Student: The target is a small secreted protein from Penicillium, and the site is a face of strands with neighbouring loops.

The target sequence is: MQLTQLILTTGLLASSAFAAPADTSAKSMMADSPQWTLQDTKRVCNTEDTSCTWTFGIYPGAGDATPCTYVVEGSPASRANGGPVTCGGFAVTSGWSGQFGEENGFTTLSVVESASKQIIWPAYTDKQLADGKVVKPDQSYAPAALP

The starting minibinder, 94 residues long, is: MDIEKVAKNKKVRKNLIILIRSILKEIEKLPEEDMEESLKRHFGFIELFAGFGKEANYFSIFMGEMFFILKNYGKEKLKEVLEEYLEILEKYDQ

Co-folded model of the target and the binder:
């Protein structure tokens, strides 16, 4: 099967390391690599948890951040998958996981820039997102190439 | 991710099985510090995206979950989750 061979051999190119969640990556986000930063990220859910709104800026290391807002619907919405949505030149999806119990829930996002064919996978725990608070510090990620 | 729901999508299921088996092989070979780059190589396989349209989002969500687990829970826990997912997916695979 060609798929397995391509996965093992083609991924060795000099792509930057996948960024860690907030507490370490954000403080070094302006290092010499072209990291992307998600700015002022929050998830605000209605009382019934049937609708959650995600808000953040996508800053790819230069220029102005691209604002992104999208709604996830569900029952509960805070545990539902979101997107795809387009924010400027970026496509965004998100998925929730309770793999380690609901008390350790987390959401991963994919943020793809179509023009450059680059992607990051931001991640936030339910605890970080609690009560709709803005996640601080901002989280940064080294993008990987899409072939 | 809701792996039981994903398993019902035949095209996604079959490709996830292949992807998971490849990652598990790498886990047996590589030290923990090399696993992040191994995961990136697995995701860089464009054929998974080109053939799936909106279903490509399942692979992106899956890979994001694996990166989070590796970072926050380590290589051995990543292996355990992958083995659990594979078992479920293989039950649906005829």
């Amino acid at each position: 099967m060609q798929l397995t061979q391509l996965i093992l051999t083609t991924g060795l190119l000099a792509s930057s390391a996948f960024a860690a969640p907030a507490d370490t990556s954000a403080k070094s986000m302006m290092a010499d690599s072209p990291q992307w930063t998600l700015q002022d990220t929050k998830r605000v859910c209605n009382t019934e948890d049937t609708s959650c709104t995600w808000t953040f800026g996508i800053y790819p290391g230069a220029g102005d951040a691209t604002p992104c807002t999208y709604v996830v619907e569900g029952s509960p919405a805070s545990r539902a998958n979101g997107g795809p949505v387009t924010c400027g030149g970026f496509a965004v999806t998100s998925g929730w996981s309770g793999q380690f119990g609901e008390e350790n829930g987390f959401t991963t996002l994919s943020v793809v820039e179509s023009a450059s064919k680059q992607i990051i996978w931001p991640a936030y725990t339910d605890k970080q997102l609690a009560d709709g608070k803005v996640v601080k510090p901002d989280q940064s990620y080294a993008p990987a190439a899409l072939p | 991710m809701d792996i039981e729901k994903v398993a019902k999508n035949k095209k996604v299921r079959k490709n996830l099985i292949i992807l998971i088996r490849s990652i598990l092989k790498e886990i047996e070979k590589l030290p923990e510090e090399d696993m992040e780059e191994s995961l990136k190589r697995h995701f860089g396989f464009i054929e998974l995206f080109a053939g799936f349209g909106k279903e490509a989002n399942y692979f992106s969500i899956f890979m994001g979950e694996m990166f989070f687990i590796l970072k926050n829970y380590g290589k051995e826990k990543l292996k355990e989750v992958l083995e659990e997912y594979l078992e479920i997916l293989e039950k649906y695979d005829q």

How do they meet?

Tutor: Every structure and outcome here is computed, and none has been checked by experiment. Binder helix 4 lies across the strands, helix 3 reaches the target's C-terminal tail, and helix 5 meets the target loop carrying Gln99 and Phe100. Each step makes one or more swaps in the parent, the best design so far, and is judged against it.

Student: What is the expected affinity change for G44Y?

Tutor: An increase, so this becomes the parent. Gly44, in binder helix 3, only grazes target Pro147, whereas tyrosine rests against Ala145, Leu146 and Pro147. The binder shifts, and its Leu48 also reaches that proline. The ring probably helps by covering a nonpolar tail that glycine cannot.

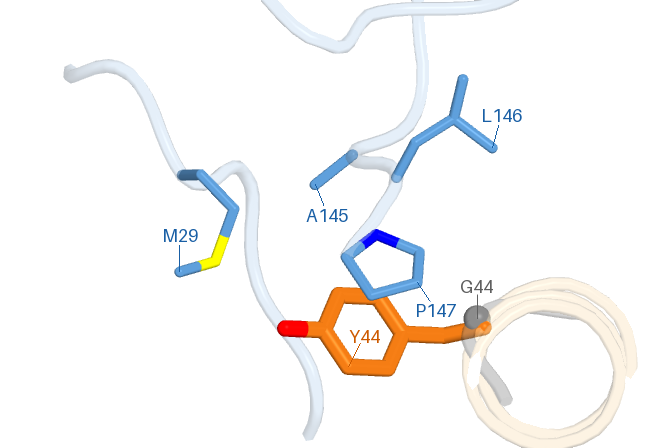
G44Y, with the old binder laid onto the new pose: old residue gray, new side chain orange, and target Met29, Ala145, Leu146 and Pro147 blue. In every panel, a dashed line is a polar contact in that particular model; some don't hold up in repeat predictions, and the text doesn't count them.

Student: Does S60A make a better or a worse binder?

Tutor: A worse one, by prediction, so the parent stays. Ser60 in binder helix 4 hydrogen-bonds to target Ser110 and Trp121. Alanine keeps only the backbone bond to Trp121, and binder Leu48 leaves the tail. The hydroxyl seems to earn its place by pairing with polar groups on the target.

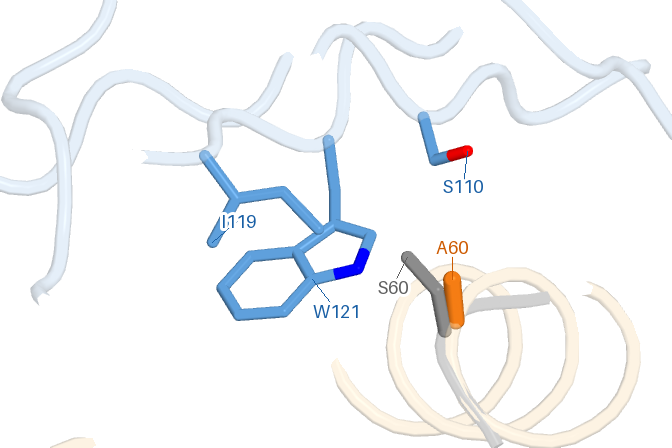
S60A near target Ser110, Ile119 and Trp121, with the old binder laid onto the new pose.

Student: Will the target be bound less tightly after V81E?

Tutor: Yes, far less tightly in the prediction. Val81 in binder helix 5 sits against target Gln99 and Phe100. Glutamate keeps both contacts and adds a hydrogen bond to Gln99, but the binder moves and its residues 44, 47 and 48 lose tail contacts. A charge beside a phenyl ring may cost more than the bond returns.

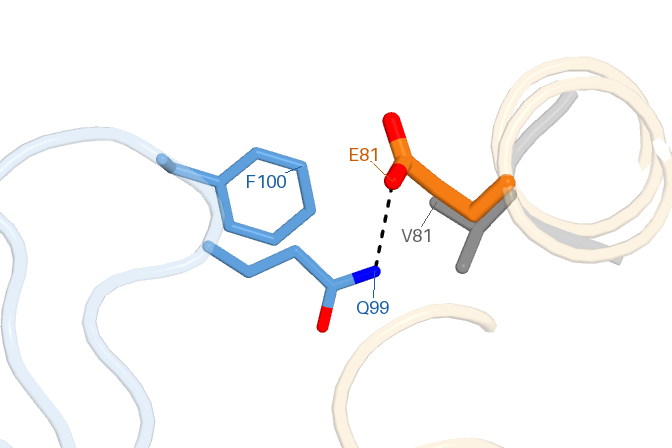
V81E beside target Gln99 and Phe100.

Student: How is affinity expected to change with I61Y?

Tutor: It falls sharply. Ile61 in binder helix 4 lies on target Ser94 and Gly95, and tyrosine keeps only Ser94. Binder Tyr44 also loses target Leu146, and binder Leu48 loses Pro147. The ring is plausibly too bulky for such a close approach to the strand.

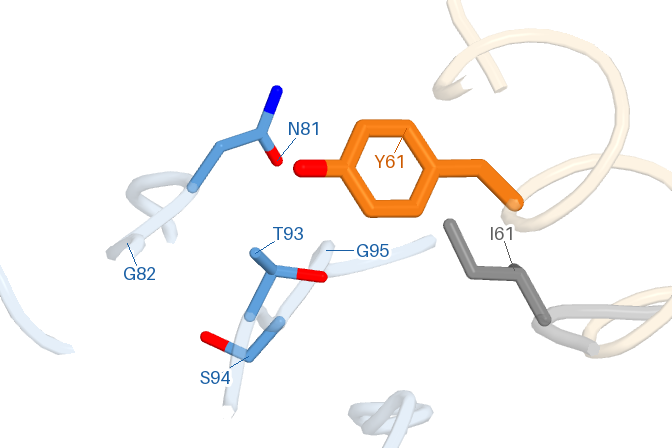
I61Y with target Asn81, Gly82, Thr93, Ser94 and Gly95.

Student: Is the binder better or worse with G64S?

Tutor: It is predicted to be much worse. Gly64 in binder helix 4 just brushes target Thr108 and Trp121, and serine adds only faint contact with Leu109 and Ser110. As the pose changes, binder Asn57 and Ile61 gain contacts, but Ser60 loses its backbone bond to target Trp121, and binder Glu47 and Leu48 leave the tail. Even a small side chain may keep the helix from seating properly.

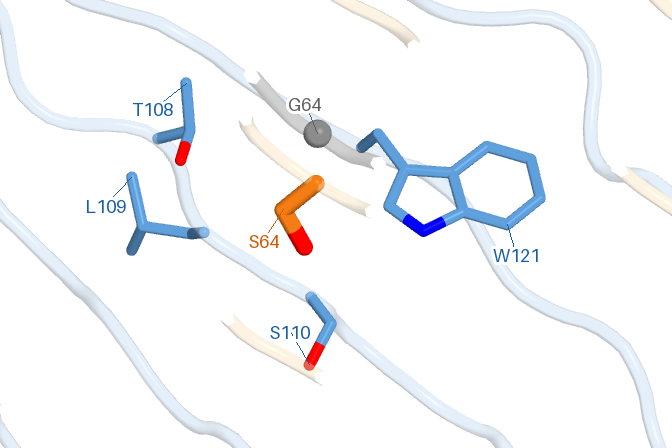
G64S facing target Thr108, Leu109, Ser110 and Trp121.

Student: Does F68M/Y73L loosen the hold on the target?

Tutor: Yes, predicted binding is far weaker. In the parent's helix 4, Phe68 contacts target Phe106, Ala123 and Thr125, while binder Tyr73 meets target Phe100. The variant cannot be placed reliably, so its contacts are unknown. Losing aromatic packing could be the cause, but this step cannot separate the swaps.

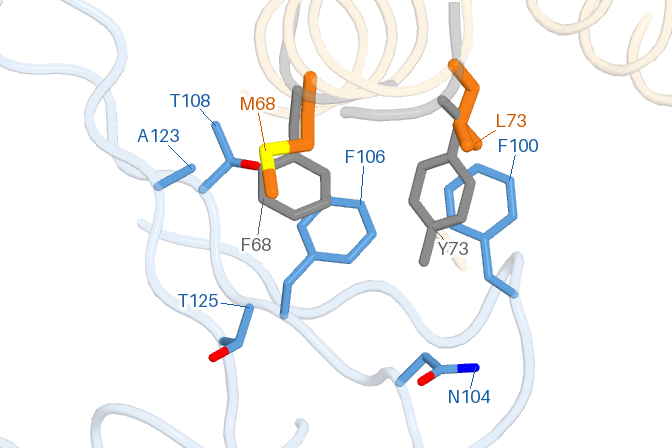
F68M/Y73L among target Phe100, Phe106, Ala123 and Thr125.

Student: What affinity change is expected from G64E/Y73F?

Tutor: A large decrease, with no dependable pose. Phenylalanine retains the ring that meets target Phe100, whereas glutamate puts bulk and charge where glycine skims target Thr108 and Trp121. Given the serine result, I suspect G64E, although neither swap is isolated.

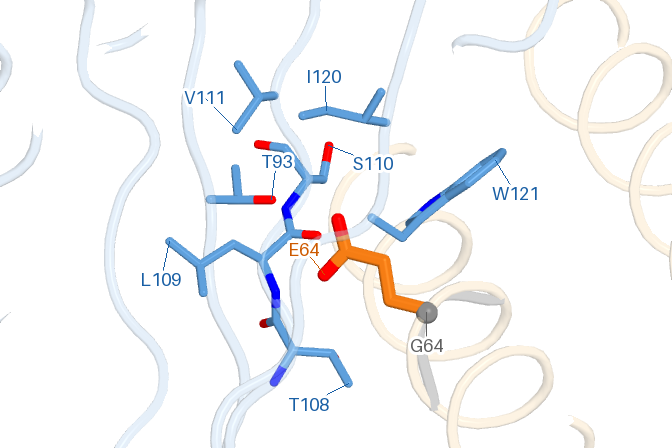
G64E laid onto the parent's pose, near target Thr108, Ser110 and Trp121.

Student: Does E47L/N57D give a better or a worse binder?

Tutor: A better one, as modelled, and both swaps pass into the parent. In binder helix 3, Leu47 contacts target Pro147 as glutamate does. In helix 4, Asp57, like asparagine, hardly reaches target Pro84 and Thr93. Binder Lys40 gains a hydrogen bond to the backbone of target Ala142. Leucine may suit the nonpolar proline better, but the credit belongs to the pair.

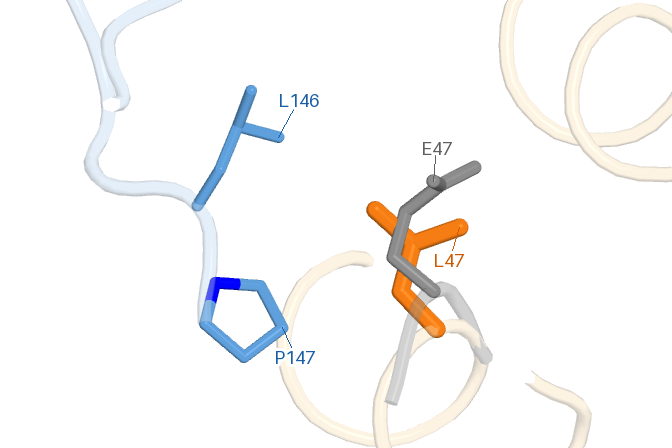
E47L next to target Leu146 and Pro147.

Student: Is the target held less tightly after F68K?

Tutor: Yes, much less tightly by prediction, and no trustworthy pose emerges. Binder Phe68 occupies the largely nonpolar patch of target Phe106, Ala123 and Thr125, which a flexible, charged lysine presumably fits poorly.

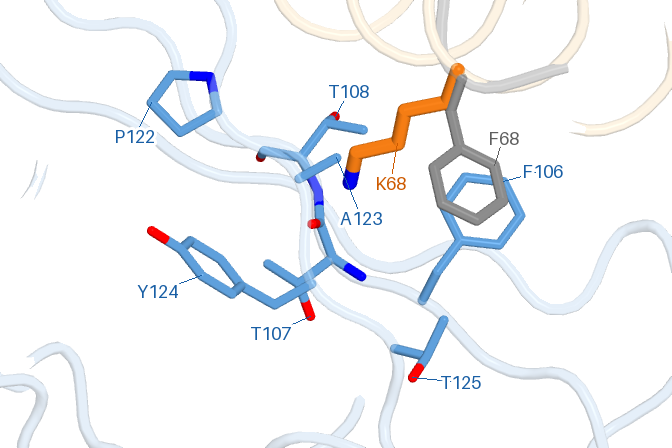
F68K laid onto the parent's pose, near target Phe106, Ala123 and Thr125.

Student: What should G64S/I69V do to affinity?

Tutor: The computed affinity drops steeply. Val69 in binder helix 4 keeps isoleucine's contact with target Phe100. Binder Ser64 now presses on target Thr108 and Trp121 and hydrogen-bonds to the threonine. However, binder Ser60 loses both bonds to that tryptophan, and binder Met63 loses contact with it. Serine alone is already damaging in the earlier parent, so it may be responsible here too.

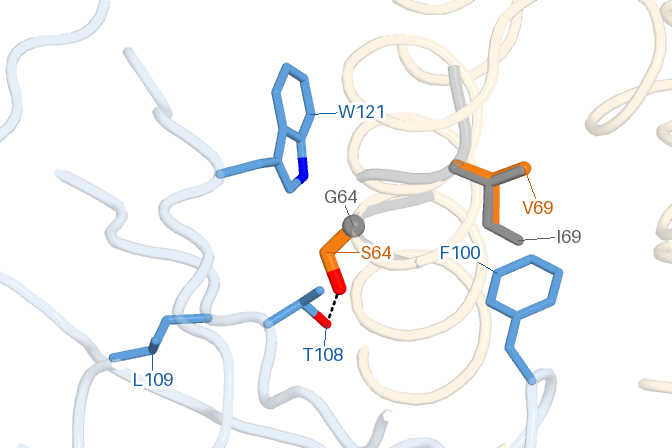
G64S/I69V with target Phe100, Thr108, Leu109 and Trp121, the old binder laid onto the new pose.

Student: Is K40Y better or worse?

Tutor: Neither; predicted binding stays comparable, and the parent keeps lysine. Both residues, in binder helix 3, lean on target Ala144, while the hydrogen bond moves from the backbone of target Ala142 to that of Ala145. Binder Tyr44 and Met63 each lose a contact, yet the trade appears roughly even.

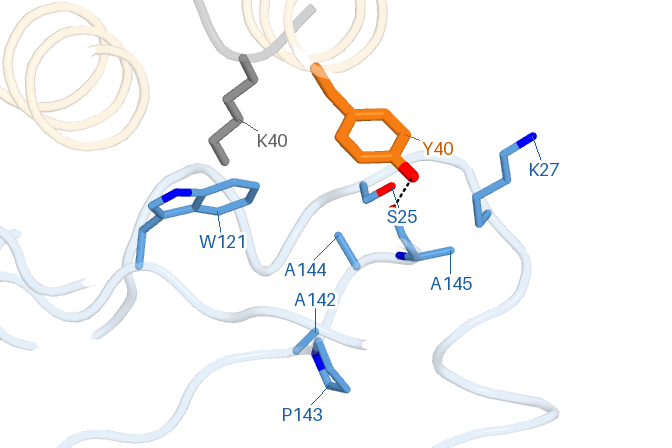
K40Y alongside target Ala142, Pro143, Ala144 and Ala145.

Student: Will binding be weaker after Y44F/F68M?

Tutor: Yes, far weaker in the prediction, with no reliable placement. Binder position 44 keeps a ring for the target's tail and loses only a hydroxyl, while position 68 loses the ring facing target Phe106. The second looks more disruptive, though the pair cannot prove it.

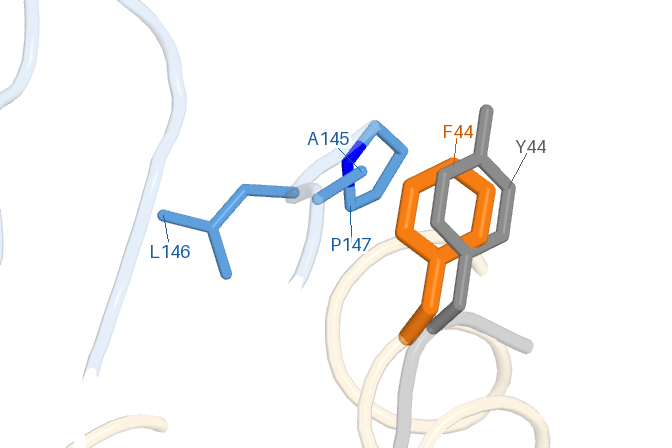
Y44F laid onto the parent's pose, beside target Ala145, Leu146 and Pro147.

Student: What is the expected change for F68M alone?

Tutor: A large decrease, again without a credible pose. This swap is enough to account for both paired losses that include it, leaving the effects of Y73L and Y44F unresolved. Methionine is nonpolar too, so the patch around target Phe106 seems to need the flat, rigid shape of a ring.

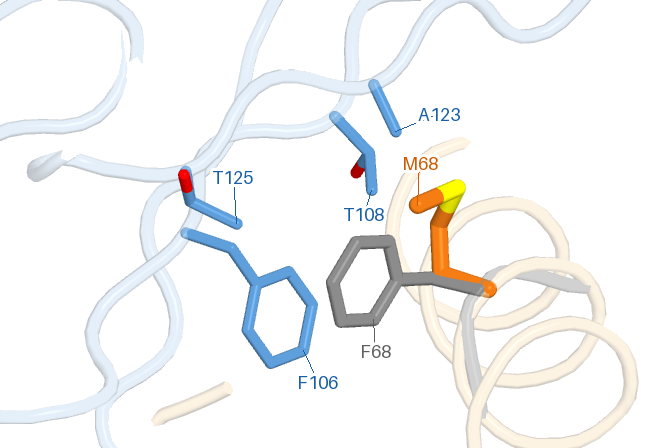
F68M laid onto the parent's pose, with target Phe106, Thr108, Ala123 and Thr125.

Student: Does I61L make the binder better or worse?

Tutor: Better, by prediction, and it is carried forward. Binder Leu61 keeps target Ser94 and Gly95 and adds Thr93. Leucine is the same size as isoleucine but branches farther from the backbone, which may let it follow the strand without tyrosine's bulk.

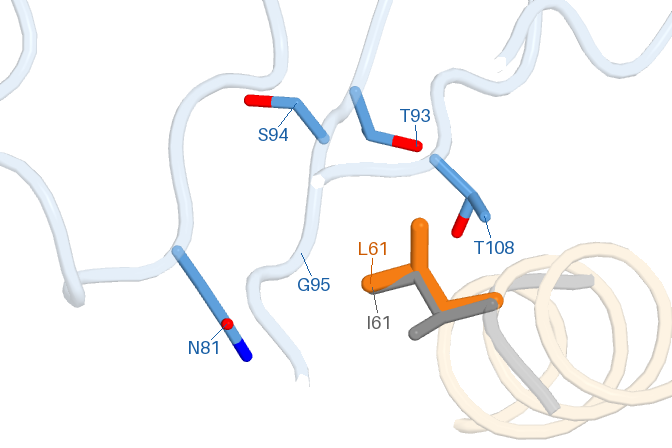
I61L with target Asn81, Thr93, Ser94, Gly95 and Thr108.

Student: Will the target be bound less tightly after M63I?

Tutor: No, about equally tightly as modelled, so the parent stays. At this position in binder helix 4, methionine and isoleucine both lie against target Trp121, suggesting some freedom in nonpolar shape.

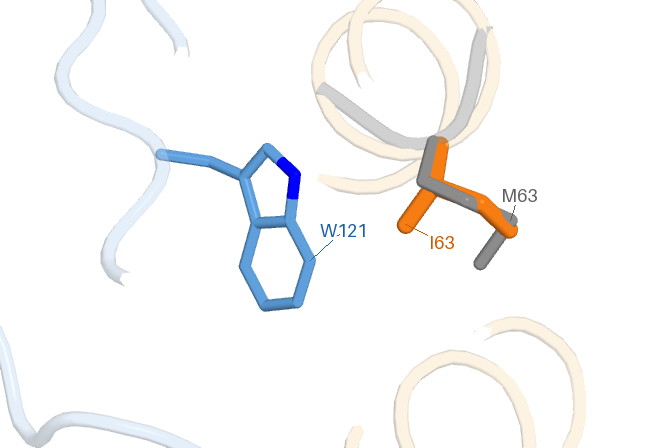
M63I beside target Trp121.

Student: Which design comes out best overall?

Tutor: The one carrying G44Y/E47L/N57D/I61L. It is predicted to bind far better than the start, and its interface is modelled with confidence.

Its sequence is: MDIEKVAKNKKVRKNLIILIRSILKEIEKLPEEDMEESLKRHFYFILLFAGFGKEADYFSLFMGEMFFILKNYGKEKLKEVLEEYLEILEKYDQ

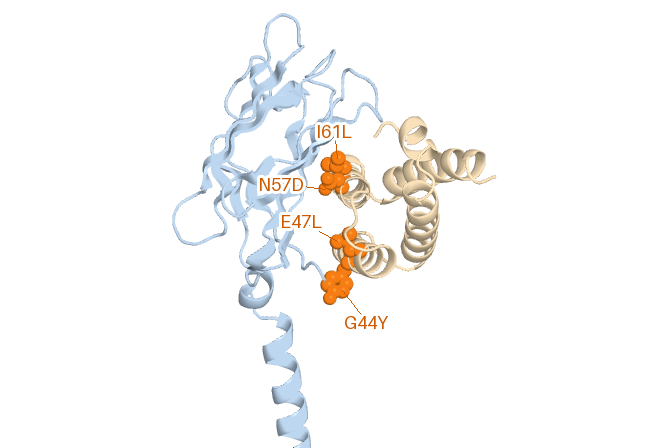
The final complex, with the target pale blue, the binder pale orange and side chains that differ from the start as orange spheres.

Student: What does this target want from a binder?

Tutor: The predictions favor a helix seated closely on the strands. On the binder, that means an aromatic Phe68 against target Phe106, a tiny Gly64, a Ser60 hydroxyl for target Ser110 and Trp121, and a medium aliphatic residue at 61, preferably leucine. They also favor nonpolar cover for the target's tail, from binder Tyr44 and possibly Leu47, and an uncharged Val81 beside target Phe100. Binder positions 40 and 63 tolerate the alternatives tried.

They disfavor methionine or lysine at binder position 68, a side chain at 64, a bulky ring at 61, glutamate at 81 and loss of the hydroxyl at 60. A new hydrogen bond is not expected to help when it comes at the expense of contacts across the rest of the site.